Editing a nanobody against a Pseudomonas STAS-like domain

The target is a STAS-like domain-containing protein from Pseudomonas: MNAMTIYVAKDFTRMPCVRNREDGKNSGEEFRDEILLPALRTNDQVVVDLDGVLSLGSSFLEEAFGGLVRKGYFTAKELGAKLVLKFQLASYVEETWGYIKIARKES

The starting binder is a 114-residue nanobody: QVQLVESGGGLVQVGGSLRLSCVVSGSKFRFQSVGWYRQAPGKRREMVADILNNGKTNYAGSVKGRFTISRDNAKKTSYLQMNNVKPEDTGVYYCRLDPAKSYWGQGTQVTVSS

In silico complex, binder last:
Amino acid sequence: MNAMTIYVAKDFTRMPCVRNREDGKNSGEEFRDEILLPALRTNDQVVVDLDGVLSLGSSFLEEAFGGLVRKGYFTAKELGAKLVLKFQLASYVEETWGYIKIARKES
Amino acid sequence: QVQLVESGGGLVQVGGSLRLSCVVSGSKFRFQSVGWYRQAPGKRREMVADILNNGKTNYAGSVKGRFTISRDNAKKTSYLQMNNVKPEDTGVYYCRLDPAKSYWGQGTQVTVSS
Repeated sequence: MNAMTIYVAKDFTRMPCVRNREDGKNSGEEFRDEILLPALRTNDQVVVDLDGVLSLGSSFLEEAFGGLVRKGYFTAKELGAKLVLKFQLASYVEETWGYIKIARKES
Repeated sequence: QVQLVESGGGLVQVGGSLRLSCVVSGSKFRFQSVGWYRQAPGKRREMVADILNNGKTNYAGSVKGRFTISRDNAKKTSYLQMNNVKPEDTGVYYCRLDPAKSYWGQGTQVTVSS
């Protein structure tokens, strides 16, 4: 069993606030497609550590994490088994899991 | 912004060896799979080998046992060691990063002479 930790502040951006590539650099869409999804596909567990970010946007979180379900890459159940979220503010972790659990695959 | 630069191509004799390199810019390399592809004149681009972010490798049947793919995450580089080369290995070799949106290099020419 193998694991990978993604340090968002160090590996991607200290300002994860943008939803889509068309809205700006370092978007939730970019993070999902280029970091998070590749990590999830090749590791049994992926830890996403948000500590150290200077701000954290709901649209980033919904696109990066809810978007995994909406785009049909993973189910919420699969993510529960594979994904660990770490952040000093538990409410953001709870919010993110909320996005994952309510998301529905888009047709 | 991601850039990939292949190097190490050239002329090599049948049965010889050649090592290709693919240097990747950007901080995302350690999360991404690297693939090597080749295109011979008049043919479609075909997969040669890939190496996943966890180190697992896959090879096309035509090169298995002769080619070895590797990666060095500290140098953000993938290598393709080509041993016992054959004329059918001639072509332009490309590296590719394989997230949901693929990035390609410009290619390096390998020519196998008899």

The site on the target is mostly helical, taking in D11, F12 and much of the stretch from E30 to T42. Strand residues N2 and M4 to Y7, and loop residues N26, N43 and Y73, complete it. Both chains are numbered sequentially, with no antibody scheme.

Every structure here, and every gain, loss or tie, is computed rather than measured. Each step edits the template, meaning the best design so far. The first template is the starting nanobody, which has no reliably modelled position on the target.

1. What does N54R+Y103N, in CDR2 and CDR3, do to binding strength? Neither original residue has contacts that can be trusted. Predicted binding strength decreases, so the template stays. The variant has no dependable pose either, leaving the drop unexplained.

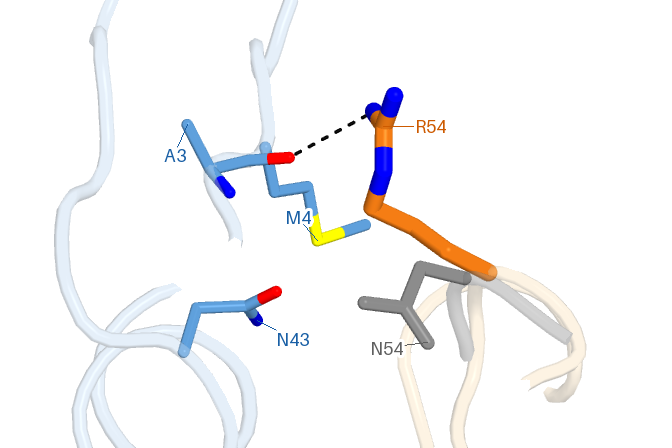
N54R near target A3, M4 and N43, with the old binder laid onto the new pose, the old side chain gray, the new one orange and target residues blue. In every panel, a dashed line is a polar contact in that particular model; a bond that most other predictions lack is treated as absent in the text.

2. Could R30S+F31N weaken the interaction? These CDR1 neighbors have no known partners in the template. Yes, it likely weakens it in the model, and both edits are dropped. A positive charge and an aromatic ring give way to small polar groups, but without a pose neither loss can be blamed.

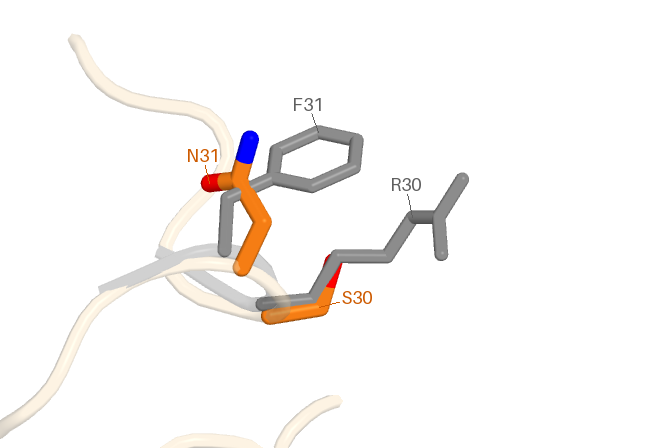
R30S+F31N, with the old binder laid onto the new pose and no target residue near enough to draw.

3. Is the interaction likely to be reinforced by N53E? The binder's N53, in CDR2, cannot be placed against the target. No, it is predicted to be undermined, and N53 stays. The variant's placement is also uncertain, though an added negative charge may suit this acid-rich site poorly.

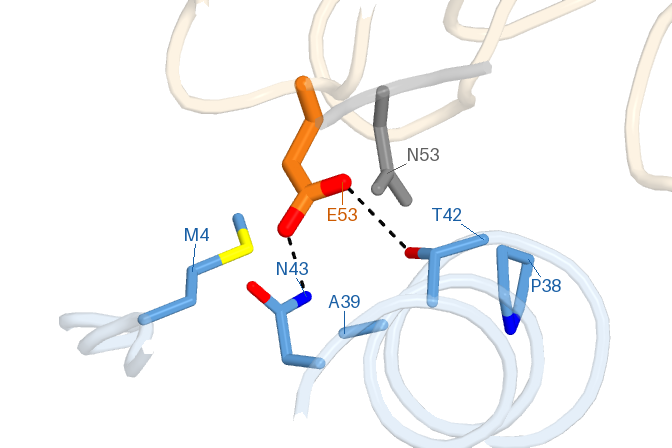
N53E with target M4, P38, A39, T42 and N43.

4. How does F31L+Y103F affect binding strength? The partners of these CDR1 and CDR3 rings are undefined. Computed binding strength falls, and the template is unchanged. Both positions stay hydrophobic, one losing its ring and the other its hydroxyl, but no reliable structure shows which matters.

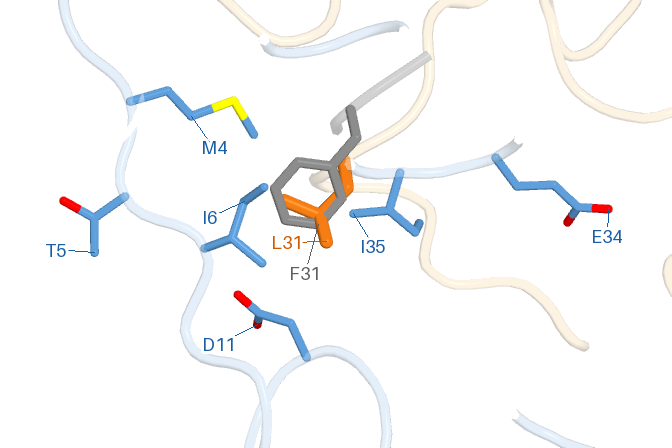
F31L with target M4, I6, D11, E34 and I35.

5. Could R30K+N53H loosen the complex? Neither R30 in CDR1 nor N53 in CDR2 has an established contact. Yes, the pair is expected to weaken it and is set aside. Lysine keeps the charge and histidine can still hydrogen-bond, but the variant docks too uncertainly to reveal a cause.

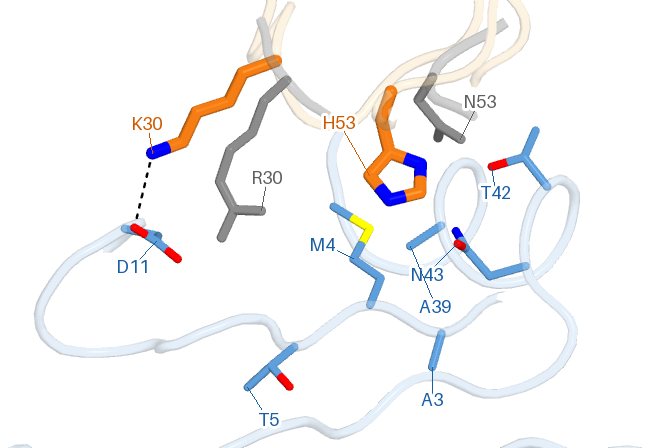
R30K+N53H with target M4, T5, D11, T42 and N43.

6. Is N53G+Y103L likely to reinforce the interaction? What these CDR2 and CDR3 residues touch is unresolved. No, the prediction is a weaker interaction, so neither edit is kept. Both remove hydrogen-bonding groups, although there is again no trustworthy pose to test that explanation.

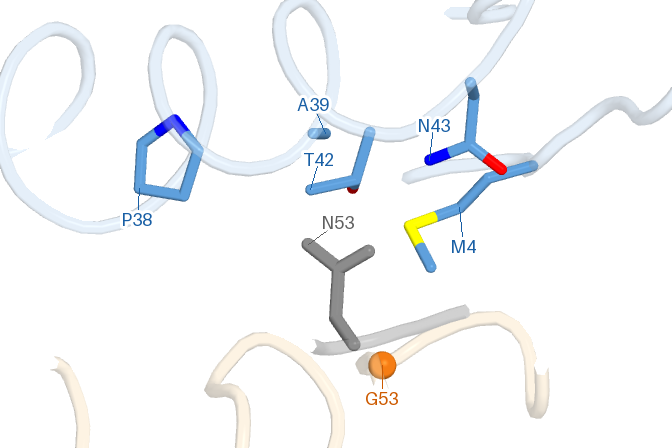
N53G with target M4, P38, A39, T42 and N43.

7. What is the impact of P99N+A100I? These adjacent CDR3 residues have no assignable contacts. Predicted binding strength increases, and the variant becomes the template. A credible pose appears, in which N99 hydrogen-bonds to the target's E34 and I100 rests against its Y73. A new polar contact and a larger hydrophobic side chain could each help anchor the loop, and their shares cannot be separated.

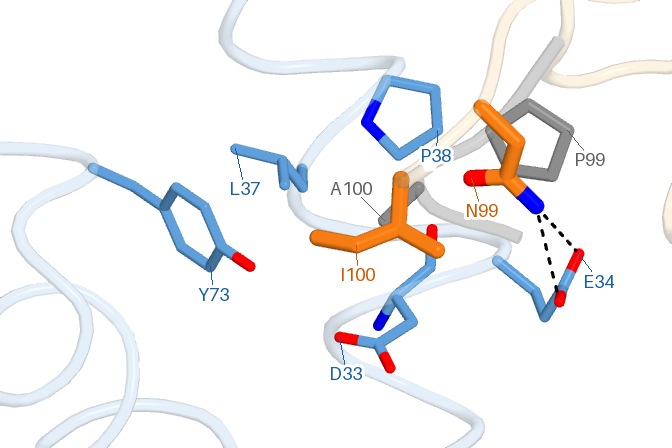
P99N+A100I with target D33, E34, L37, P38 and Y73.

8. Could K28Y weaken the interaction? In CDR1, K28 lies against the target's F12 and I35. That is unlikely: the model has it strengthening the interaction greatly, and Y28 joins the template. The tyrosine keeps those partners, also packs against target E30 and E34, and hydrogen-bonds to E30. Its ring probably covers the hydrophobic patch better than a flexible lysine, while its hydroxyl suits the acidic rim.

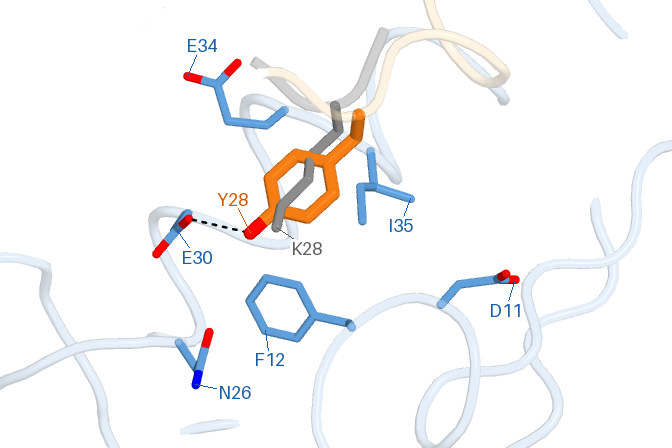
K28Y with target F12, E30, E34 and I35.

9. Is the interaction likely to be reinforced by N99Y? In CDR3, N99 hydrogen-bonds to the target's E34. No, it is predicted to be undermined, and the template keeps N99. The tyrosine packs against target E34 and P38 and makes a hydrogen bond involving backbone with R41, but the bond to E34 is gone. These contacts do not clearly explain the drop; the ring may be too bulky here.

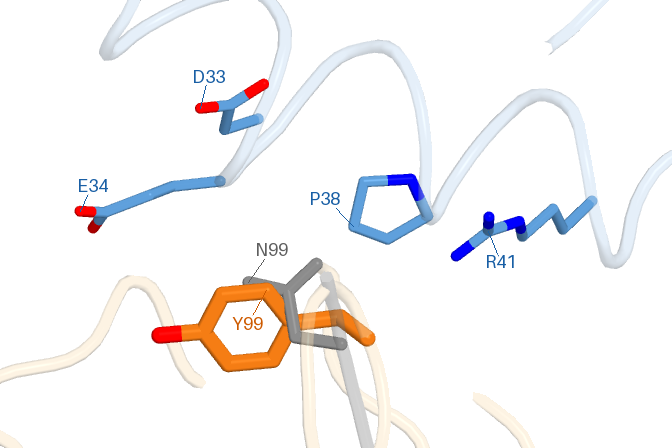
N99Y with target D33, E34, P38 and R41.

10. What does R30E+F31L do to binding strength? In CDR1, R30 forms a salt bridge with the target's D11 and hydrogen-bonds to its T5 backbone, while F31 sits among target M4, I6, D11 and I35. Predicted binding strength drops sharply, and the pair is rejected. The variant has no reliable pose. Glutamate would face the like charge of D11, and leucine may fill the hydrophobic patch less well, so either could be responsible.

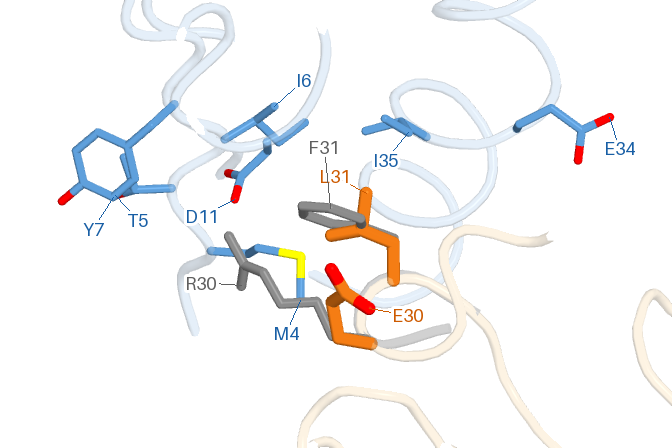
R30E+F31L laid onto the template's pose, with target M4, T5, I6, D11 and I35.

11. Could S33N+N99P weaken the interaction? The binder's S33, in CDR1, only grazes target T42, and N99 in CDR3 hydrogen-bonds to target E34. Unlikely; the computed interaction is stronger, and both edits enter the template. N33 hydrogen-bonds to T42, while the restored proline just brushes target D33 and E34. The binder's N53 trades its hydrogen bond to T42 for packing, and N54 packs there too. Asparagine's longer reach or a stiffer CDR3 may explain the gain, and the bond from position 99 to E34 appears dispensable.

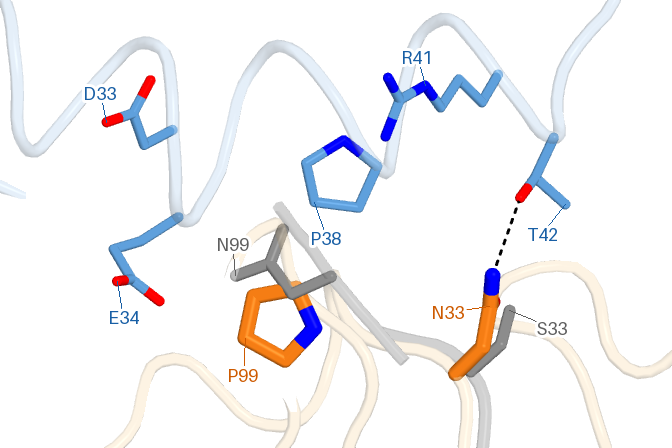
S33N+N99P with target D33, E34, P38, R41 and T42.

12. Is F31S+N53Q likely to reinforce the interaction? F31 in CDR1 nestles against target M4, I6, D11 and I35, while N53 in CDR2 touches M4 and T42 and hydrogen-bonds to N43 and the P38 backbone. No, it is predicted to be severely undermined, and the template stands. The binder can no longer be placed with confidence. Serine probably leaves the hydrophobic patch bare, and glutamine may be too long for asparagine's bonds, but the effects are not separated.

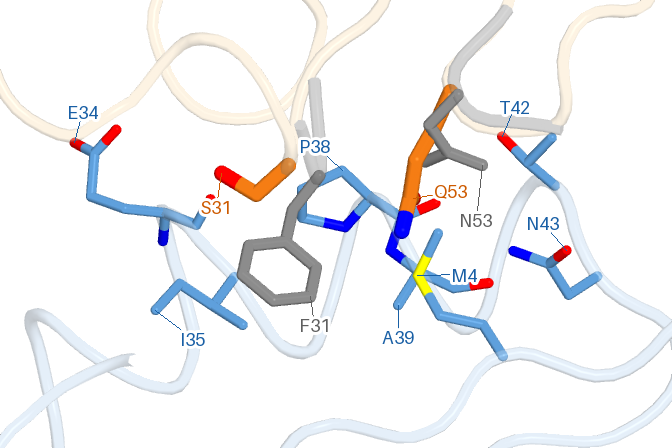
F31S+N53Q laid onto the template's pose, with target M4, I35, P38, T42 and N43.

13. How does Y28L+F31A affect binding strength? In CDR1, Y28 covers target F12, E30, E34 and I35 and hydrogen-bonds to E30, while F31 meets M4, I6, D11 and I35. Modelled binding strength decreases greatly, so both rings stay. No dependable pose remains. The smaller side chains presumably leave too much of the surface around I35 uncovered.

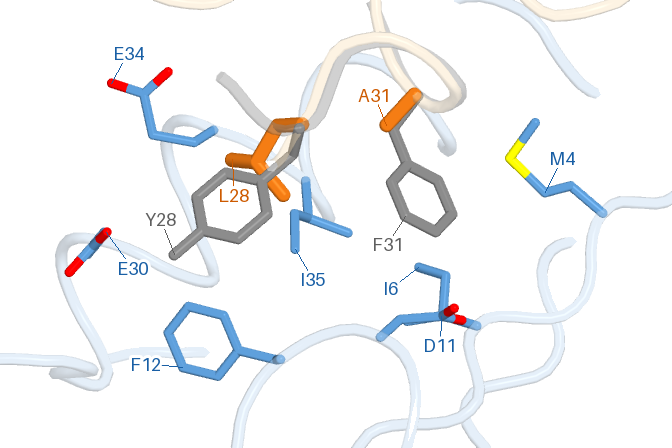
Y28L+F31A laid onto the template's pose, with target M4, I6, F12, E30 and I35.

14. Could Y28I+L52I weaken the interaction? Y28 in CDR1 spans the target's F12 and I35 and its acids E30 and E34, and L52 in CDR2 leans on T42. Yes, it is expected to weaken it greatly, and neither edit is kept. The pose becomes uncertain. Isoleucine at 28 offers neither a flat ring nor a hydroxyl for E30, a plausible cause, though the edit at 52 may contribute.

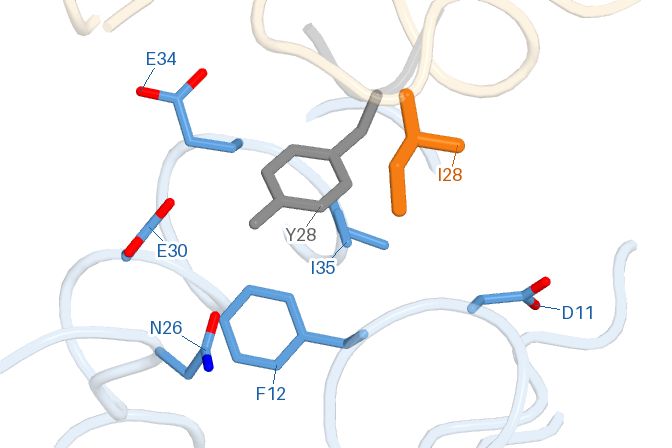
Y28I with target F12, E30, E34 and I35.

15. Is the interaction likely to be reinforced by Y28R+I100L? Y28 in CDR1 has its ring on target F12, E30, E34 and I35 and a hydrogen bond to E30, while I100 in CDR3 touches target D33, L37 and Y73. No, the prediction is far weaker binding, and the template holds. R28 still meets F12 and I35, hydrogen-bonds to target N26 and forms a salt bridge with E30. L100 touches E34 instead of isoleucine's partners. The binder's P99 gains packing on P38, but its Q32 and N33 lose their hydrogen bonds to E34 and T42. The salt bridge apparently cannot offset the lost ring and these shifts together.

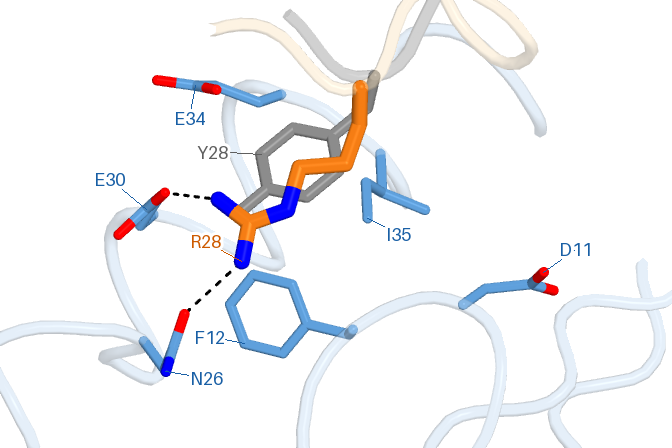
Y28R with target F12, N26, E30, E34 and I35.

16. What is the impact of L52T+I100K? L52 in CDR2 rests on target T42, and I100 in CDR3 on target D33, L37 and Y73. Predicted binding strength increases, making this the new template. T52 keeps the T42 contact. K100 packs against D33 and pairs with it through a salt bridge and a backbone-to-backbone hydrogen bond, despite the like charge of target R32 nearby. The binder's P99 now packs against E34 and P38 and gains a hydrogen bond involving backbone with R41, while N54 stops packing on T42. Charge pairing and a better-seated CDR3 are plausible reasons, though T52 may share the credit.

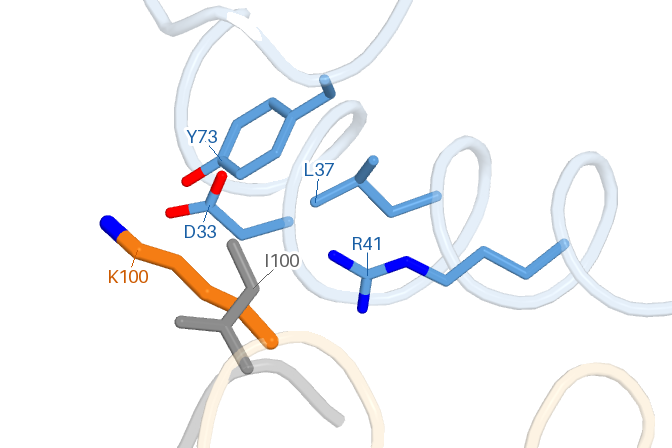
I100K with target D33, L37, R41 and Y73.

17. Could R30K weaken the interaction? In CDR1, R30 has a salt bridge to target D11 and a hydrogen bond to the T5 backbone. Unlikely; predicted binding stays about the same, and the template keeps R30. Lysine preserves the salt bridge but loses the T5 bond, while the binder's N54 gains a hydrogen bond to target N43. This suggests that the positive charge matters more than which residue carries it.

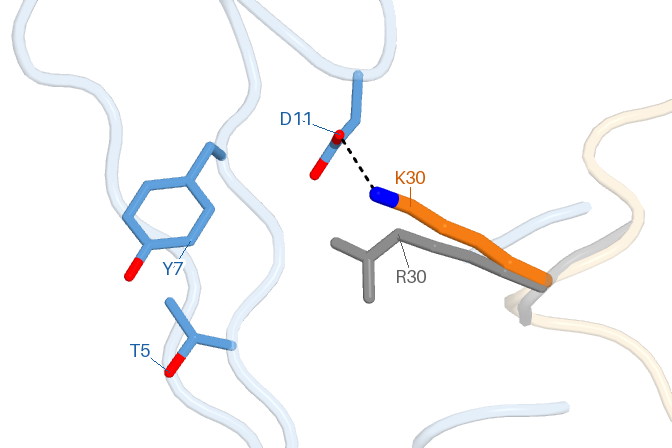
R30K with target T5, Y7 and D11.

The best design comes from step 16 and carries K28Y+S33N+L52T+A100K, with P99 restored. It has a confidently modelled interface and is predicted to bind far better than the start: QVQLVESGGGLVQVGGSLRLSCVVSGSYFRFQNVGWYRQAPGKRREMVADITNNGKTNYAGSVKGRFTISRDNAKKTSYLQMNNVKPEDTGVYYCRLDPKKSYWGQGTQVTVSS

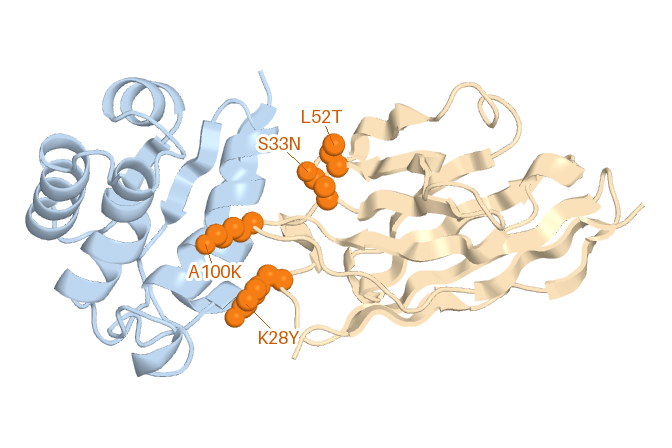
The final complex, with the target pale blue, the binder pale orange and side chains that differ from the start as orange spheres.

What does this target want from a binder? The predictions favor aromatic rings in CDR1 over its hydrophobic patch: Y28 on target F12 and I35, with a hydrogen bond to E30, and F31 on M4, I6 and I35. The case for Y28 is clearest, since F31 is only ever changed alongside another residue.

Around that patch, they favor partners for the target's acids: arginine or lysine at binder position 30 for D11, lysine at 100 for D33, and the hydrogen-bonding Q32 and Y103 for E34. Compact side chains suit the end of the helix, with P99 against target P38, T52 and N54 at T42, and N53 bonding to N43 and the P38 backbone.

The predictions argue against aliphatic or charged residues at binder position 28, smaller ones at 31, an acid at 30, tyrosine at 99, and replacing N53 or Y103, although much of that evidence comes from paired edits.